Side-chain replacements in a minibinder against a Malikia granosa HPt domain-containing protein

The target is an HPt domain-containing protein from Malikia granosa.

Target sequence: MEGRAMLQQYLASPGPHSLDAAPSASRQPAGLDGLVMNIVHGVAVCGDENAYRRILHQFLERYRAGVAEWRSAPADRGLVLDLAHQLKSVASYLGLERLAATAHEVDDPDASLEQIELAWQRLQATMTEALAAIAAFLSPPPGDSPG

Starting minibinder sequence: MKRKLTEEDFKKIEEFIFSENRGKYKEEFDDFLDEFEISEEEKKALLMLIDIPFDMAKGMFEAKKKKILKR

Folding the sequences together gives this model.
Amino acid sequence: MEGRAMLQQYLASPGPHSLDAAPSASRQPAGLDGLVMNIVHGVAVCGDENAYRRILHQFLERYRAGVAEWRSAPADRGLVLDLAHQLKSVASYLGLERLAATAHEVDDPDASLEQIELAWQRLQATMTEALAAIAAFLSPPPGDSPG
Amino acid sequence: MKRKLTEEDFKKIEEFIFSENRGKYKEEFDDFLDEFEISEEEKKALLMLIDIPFDMAKGMFEAKKKKILKR
């Protein structure tokens, strides 16, 4: 009796050669309440949707390439703190609530090296989410644009 | 006794936000903003711009200026 039920429990543990258990697990955030993109907030703060869209384009232009370089925290702690502080401010302004929260975690001059690496990984994940959400928001609906 | 922000005051604020020395004089800017009839949220938004890259801050500043001057 126990054998079948126990085997199903093992499928929840690591060890399936599908470490790429990727499809359904790709969006395991840190469990934050915040939105990836609070559009209502961003439009209100920026004044109107057109202004918000222009600033979001600038966000993509500035930060899109950075994600490829963010696999590990930079060794320069001053650079890490400066970038985290910048992202906290930009993200808060634009309603990128999850990104702002993880940037806040990285923006800690007293954190240990291990704490910074963990916080950096969460920052990279929320930046990836934010970039994808922004790109989707800025894209025209498929097939509708020409008409 | 606080006073209303004018176009001329926004020119001074703009010069500060887009100065290479904006980080050095943040406390002075904070004190300057206290002279005006603006909400805590409006003040916080203006202060936040000195931590935002210039290119992005330009659009944010213009939008905030329009909103404050219209009310």
């Amino acid at each position: 009796m126990e054998g079948r039920a126990m085997l199903q429990q093992y499928l929840a543990s690591p060890g399936p050669h599908s470490l790429d258990a990727a499809p359904s697990a790709s969006r395991q955030p840190a469990g934050l309440d915040g939105l990836v993109m609070n559009i209502v907030h961003g439009v209100a703060v920026c004044g109107d949707e057109n202004a918000y869209r222009r600033i979001l384009h600038q966000f993509l232009e500035r930060y899109r390439a950075g994600v490829a370089e963010w696999r590990s925290a930079p060794a320069d702690r001053g650079l890490v703190l400066d970038l985290a502080h910048q992202l906290k401010s930009v993200a808060s302004y634009l309603g990128l609530e999850r990104l702002a929260a993880t940037a806040h975690e990285v923006d800690d001059p007293d954190a240990s090296l291990e704490q910074i690496e963990l916080a950096w990984q969460r920052l990279q994940a929320t930046m990836t989410e934010a970039l994808a959400a922004i790109a989707a928001f800025l894209s025209p609906p498929p097939g509708d644009s020409p008409g | 006794m606080k006073r209303k922000l004018t176009e001329e005051d926004f020119k001074k604020i703009e010069e500060f936000i887009f100065s290479e020395n904006r980080g050095k004089y943040k406390e002075e800017f904070d004190d300057f903003l206290d002279e005006f009839e603006i909400s805590e949220e409006e003040k916080k938004a203006l202060l936040m711009l000195i931590d935002i890259p210039f290119d992005m801050a330009k659009g944010m500043f213009e939008a905030k200026k329009k909103k404050i001057l219209k009310r």

The structures and binding outcomes described here are all computed predictions, with no affinity measurements behind them.

The first variant makes the replacements D51H, I52M and M56E in the binder, and it underperforms the starting design badly in silico. Originally, D51 hydrogen-bonds to target H85, the loop residue I52 lies against target S89, V90 and Y93, and M56 in helix 4 meets target F59 and V90. The variant cannot be placed reliably on the target. A glutamate facing that nonpolar patch is a plausible cause, though the other replacements may contribute.

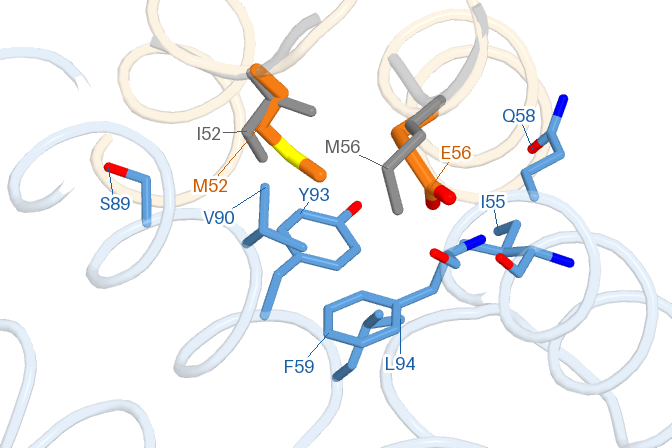
M56E and I52M overlaid on the starting pose near target F59, V90 and Y93, with old side chains gray, new ones orange and target residues blue. Dashes in these pictures mark polar contacts in a single prediction; the text goes by what most predictions agree on, which may be fewer bonds.

Next, M48F with D51N, both in helix 3, comes out behind the starting design in the prediction. The phenylalanine keeps methionine's contacts with target S89 and Y93 but loses S92. The asparagine leaves target H85 for a hydrogen bond to the backbone of target D20, and in the shifted pose binder I52 no longer touches target Y93. The new bond apparently does not repay these losses.

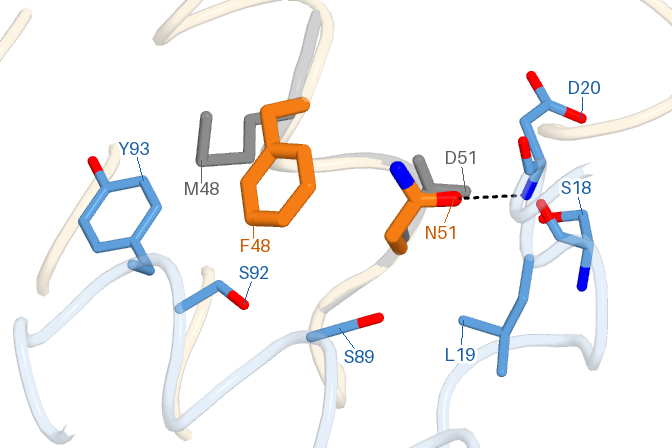
M48F and D51N with target D20, S89, S92 and Y93, the old binder overlaid on the new pose.

Combining I52L, M60F and A63F also underperforms in silico. Leucine keeps the partners of I52. In helix 4, F60 gains target V45 and C46 but gives up methionine's contact with L94 and backbone hydrogen bond to Y93, while F63 spreads from target C46 onto V45 and G47. The binder moves, and its D55 loses a backbone hydrogen bond to target Q58, suggesting that the rings displace the helix.

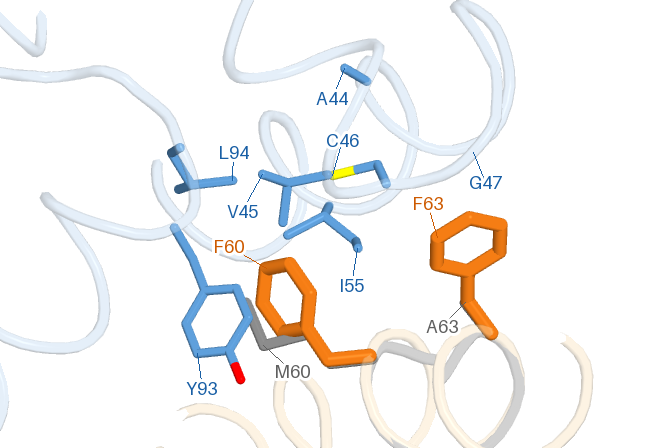
M60F and A63F beside target V45, C46, I55 and Y93.

With P53A, M56W and A63F, the prediction puts the variant far behind the starting design. Binder P53 normally rests on target R62 and Q86, M56 on F59 and V90, and A63 on C46. No dependable complex emerges for comparison. Removing proline may loosen the loop, and the aromatic side chains may crowd the contact face of helix 4.

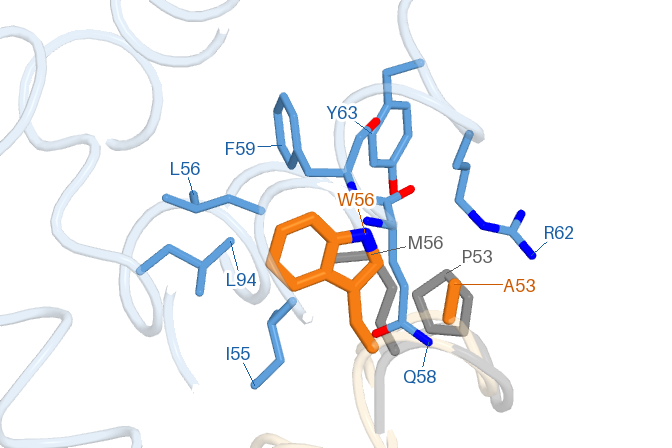
M56W and P53A overlaid on the starting pose near target Q58, F59 and R62.

The variant carrying L49M, A63M and K64V underperforms in silico. M63 reaches beyond target C46 to A51 and I55, but M49 loses leucine's hold on target Y93, and binder position 64 only grazes the target before and after. As the pose changes, binder I52 separates from target S89 and Y93. Extra packing at the edge seems a poor exchange for packing around that tyrosine.

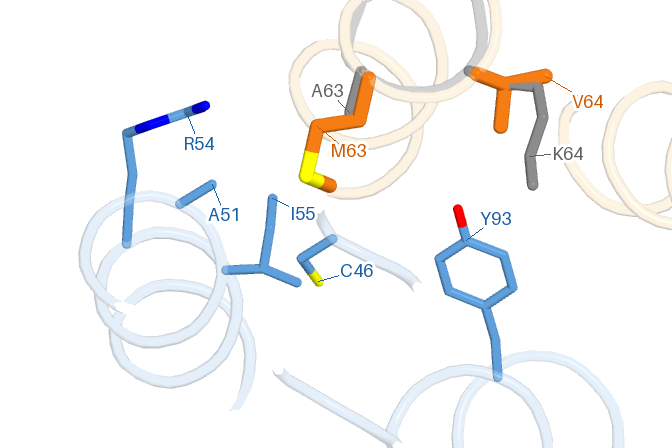
A63M and K64V with target C46, A51, I55 and Y93.

M48L, L49F and P53N together come out far behind in the prediction. In the starting design, M48 and L49 both lean on target Y93, and P53 sits against target R62 and Q86. The variant has no trustworthy pose, so a crowded tyrosine or a more flexible loop is only conjecture.

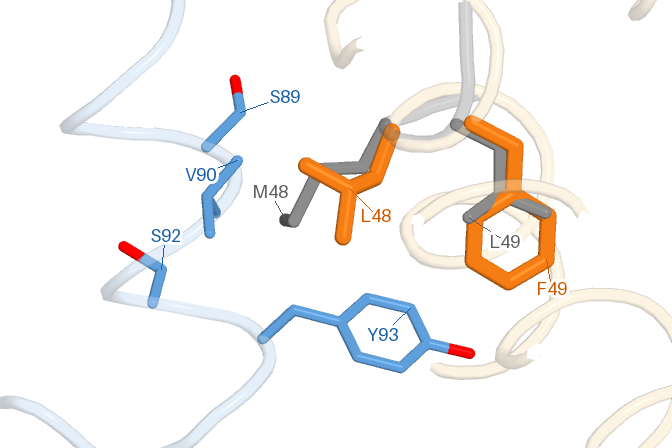
M48L and L49F overlaid on the starting pose beside target S89, S92 and Y93.

Pairing E41L with M60A outperforms the starting design in silico. E41 in helix 3 has no stable partner, whereas leucine packs against target A44. Alanine at binder position 60 still touches target Y93 but surrenders the backbone hydrogen bond to it, along with contacts to I55 and L94. The binder resettles: R22 meets target P16, P53 reaches target V90, and K67 hydrogen-bonds to the backbone of target G47. A smaller residue may let helix 4 seat more comfortably while leucine adds nonpolar contact, but their contributions cannot be separated. This variant becomes the parent sequence.

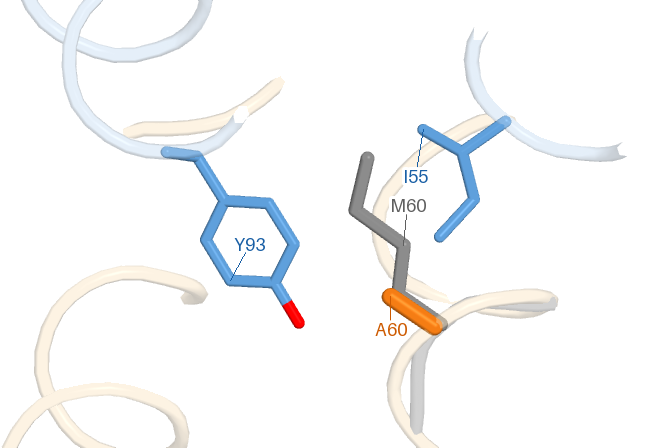
M60A beside target I55 and Y93, the old binder overlaid on the new pose.

On that background, R22H, I52W and P53S come out behind in the prediction. H22 loses the arginine's contact with target P16. W52 keeps target V90 and Y93, reaches I55 and hydrogen-bonds to S89, while S53 hydrogen-bonds to target R62 but lacks proline's contacts with Q86 and V90. In the altered pose, binder M56 leaves target V90 and binder A60 leaves target Y93, so the new polar bonds may come at the expense of helix 4 packing.

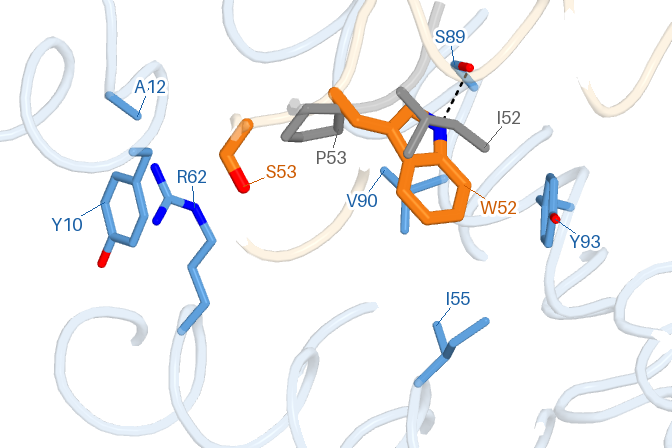
I52W and P53S among target I55, R62, S89, V90 and Y93.

K26A with K67R underperforms the parent sequence by a wide margin in silico. Position 26 in binder helix 2 has no lasting target contact in either form. R67 reproduces the lysine's interactions, packing against target G47, bonding to its backbone and forming a salt bridge with target D48. Binder A45 even gains a contact with target V45. The contacts do not explain this result.

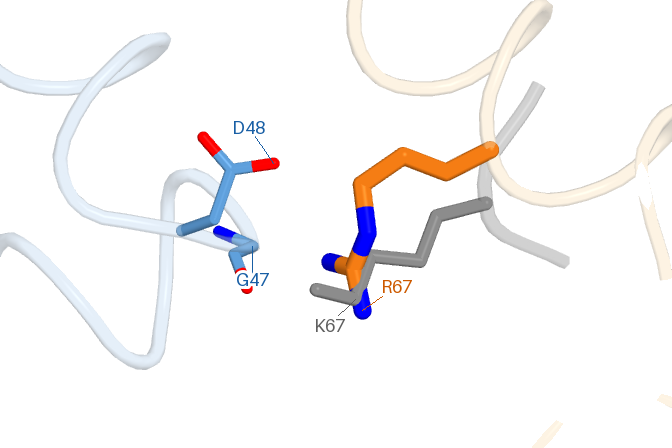
K67R beside target G47 and D48.

The loop replacements E20Q and R22I leave the design behind the parent sequence in the prediction. Neither glutamate nor glutamine at position 20 engages the target steadily, and isoleucine loses the contact that the longer R22 makes with target P16. That loss may matter, although removing the loop's charges could also contribute.

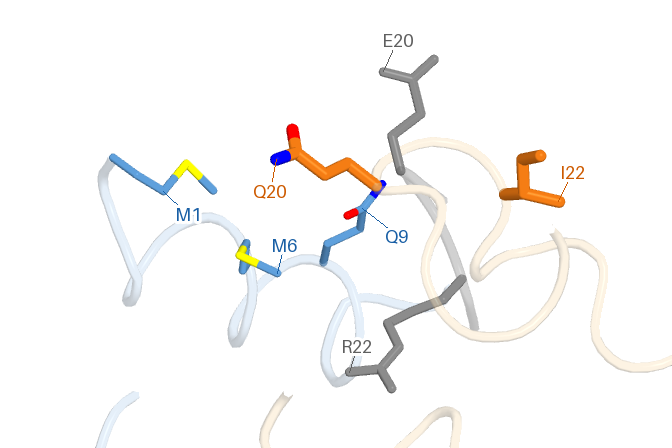
R22I and E20Q with target M1, M6 and Q9.

A variant with L49M and I52V underperforms heavily in silico. M49 still touches target Y93, but V52 loses isoleucine's steady packing on target S89, V90 and Y93. Binder R22 also leaves target P16, while binder K26 picks up target D20. Valine is only one carbon smaller, yet it appears too short for this site, though it is not tested alone.

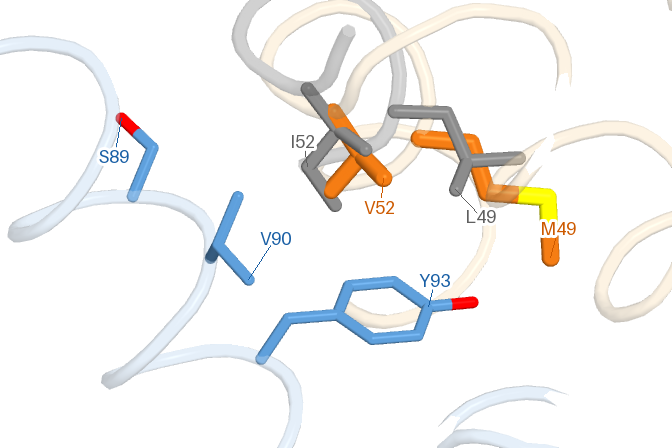
I52V and L49M against target S89, V90 and Y93.

E20L, I52V and M56R come out far behind the parent sequence in the prediction. Binder E20 has no steady contact to lose, but I52 and M56 both pack against target V90, and M56 also lies on target Q58 and F59. No reliable arrangement is found for the variant. Arginine, like the earlier glutamate, would bring charge to a largely nonpolar site, and the shorter valine may compound the problem.

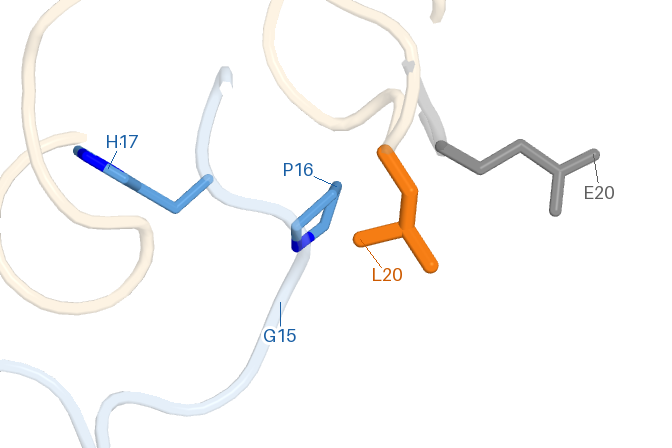
E20L overlaid on the parent pose near target G15, P16 and H17.

Introducing P53L and A60L makes the design underperform greatly in silico. In the parent sequence, P53 fits against target R62, Q86 and V90, and A60 against target Y93. The variant's placement is uncertain. The leucines could cost the loop its rigidity and put bulk back where helix 4 approaches the tyrosine.

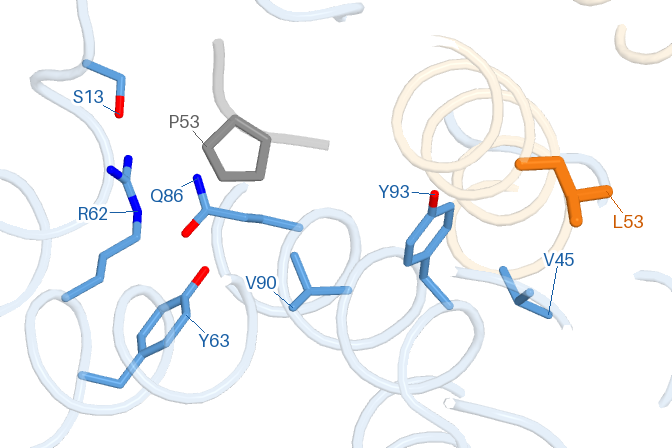
P53L overlaid on the parent pose near target R62, Q86 and V90.

The combination of L41V, D55W and A60W likewise falls far behind in the prediction. It shortens the side chain touching target A44, removes the aspartate that pairs with target R62, and puts a large ring where alanine meets target Y93. Crowding along helix 4 is a reasonable guess, but there is no convincing pose to check it against.

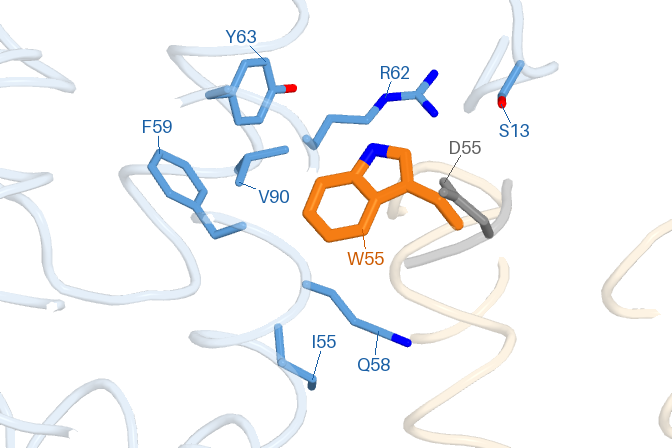
D55W with target Q58, F59 and R62.

L41N with D55S strongly underperforms the parent sequence in silico. The polar asparagine loses leucine's contact with target A44. Serine keeps the backbone hydrogen bond to target Q58 but cannot replace aspartate's salt bridge with target R62. Binder R22 also separates from target P16, and a new hydrogen bond from binder K64 to the backbone of target A44 seems insufficient compensation. Either replacement could be responsible.

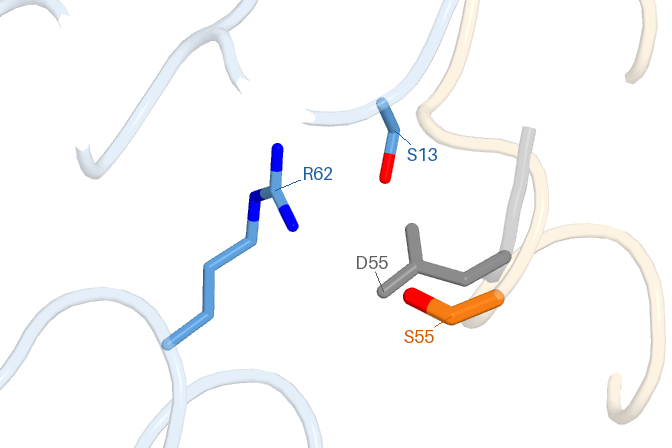
D55S with target S13 and R62.

With L49Y and F54W, the design comes out far behind in the prediction. Binder L49 ordinarily rests against target Y93, and F54 in helix 4 against target P14. Both replacements add bulk and a polar group, which these sites may not accommodate, but the modelled complex is too uncertain to show it.

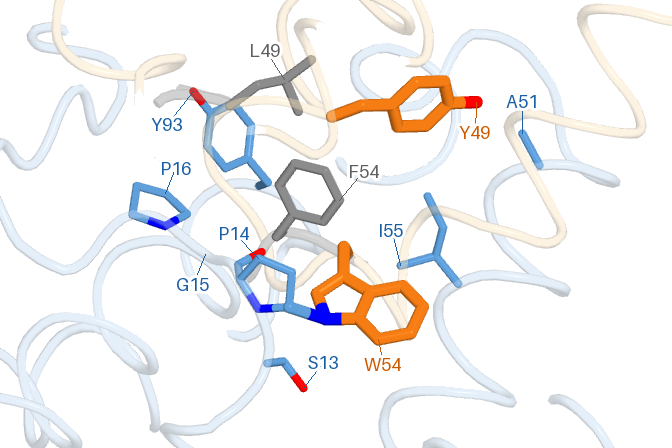
F54W and L49Y with target P14, P16 and Y93.

The variant with M48L, G59S and K64M outperforms the parent sequence by a wide margin in silico. Where M48 touches target S92 and Y93, leucine also reaches S89. In helix 4, G59 has no steady partner, whereas serine hydrogen-bonds to target Q58. M64 trades lysine's hydrogen bond to the backbone of target V45 for packing against that residue. Binder A45 gains target Y93, binder L41 leaves target A44, and the hydrogen bond from binder K67 moves from the backbone of target G47 to that of A44. Better nonpolar fit and the added polar bond probably help, but no replacement is isolated, and M48L also appears in an earlier variant that falls far behind. All three are kept.

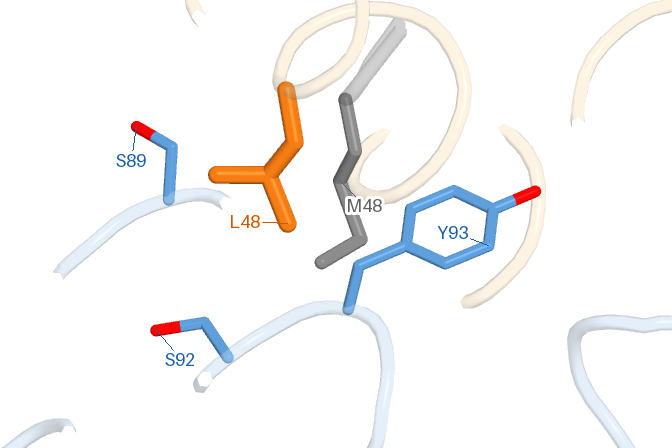
M48L against target S89, S92 and Y93.

This is the best design overall, carrying E41L, M48L, G59S, M60A and K64M. It comes out far ahead of the start in the prediction, with a confidently modelled interface.

Final sequence: MKRKLTEEDFKKIEEFIFSENRGKYKEEFDDFLDEFEISELEKKALLLLIDIPFDMAKSAFEAMKKKILKR

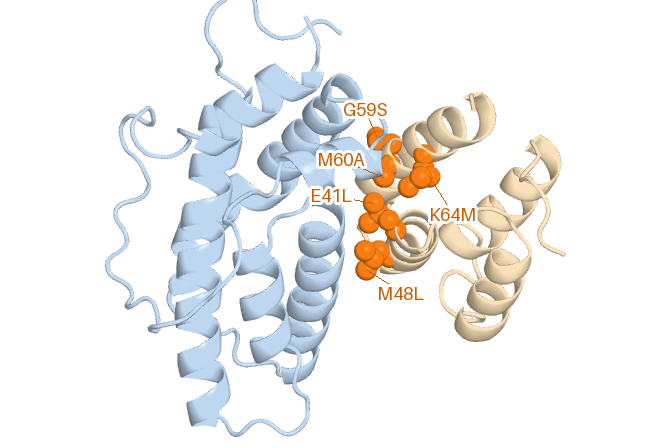
The whole final complex, with the target pale blue, the binder pale orange and side chains that differ from the start as orange spheres.

The predictions favor a binder that surrounds target Y93 with small and medium aliphatic side chains: A45, L48 and L49 from helix 3, I52 from the loop and A60 from helix 4. Next to these, they favor proline at binder position 53 against target R62 and Q86, and an uncharged, flexible M56 over target F59 and V90. Nonpolar L41 and M64 on the binder both cover target V45.

Around that core, the favored polar contacts join binder D51 to target H85, binder D55 and S59 to target Q58, and binder K67 to the backbone of target A44. Aspartate remains the preferred residue at position 55, although its salt bridge with target R62 is not among the final contacts.

Because every variant combines replacements, the things to avoid are inferences. The predictions disfavor designs that put charge at binder position 56, shorten or reshape I52, remove P53, or add large aromatic side chains along the contact faces of helices 3 and 4. They favor compact packing around target V90 and Y93, with hydrogen bonds at its margins.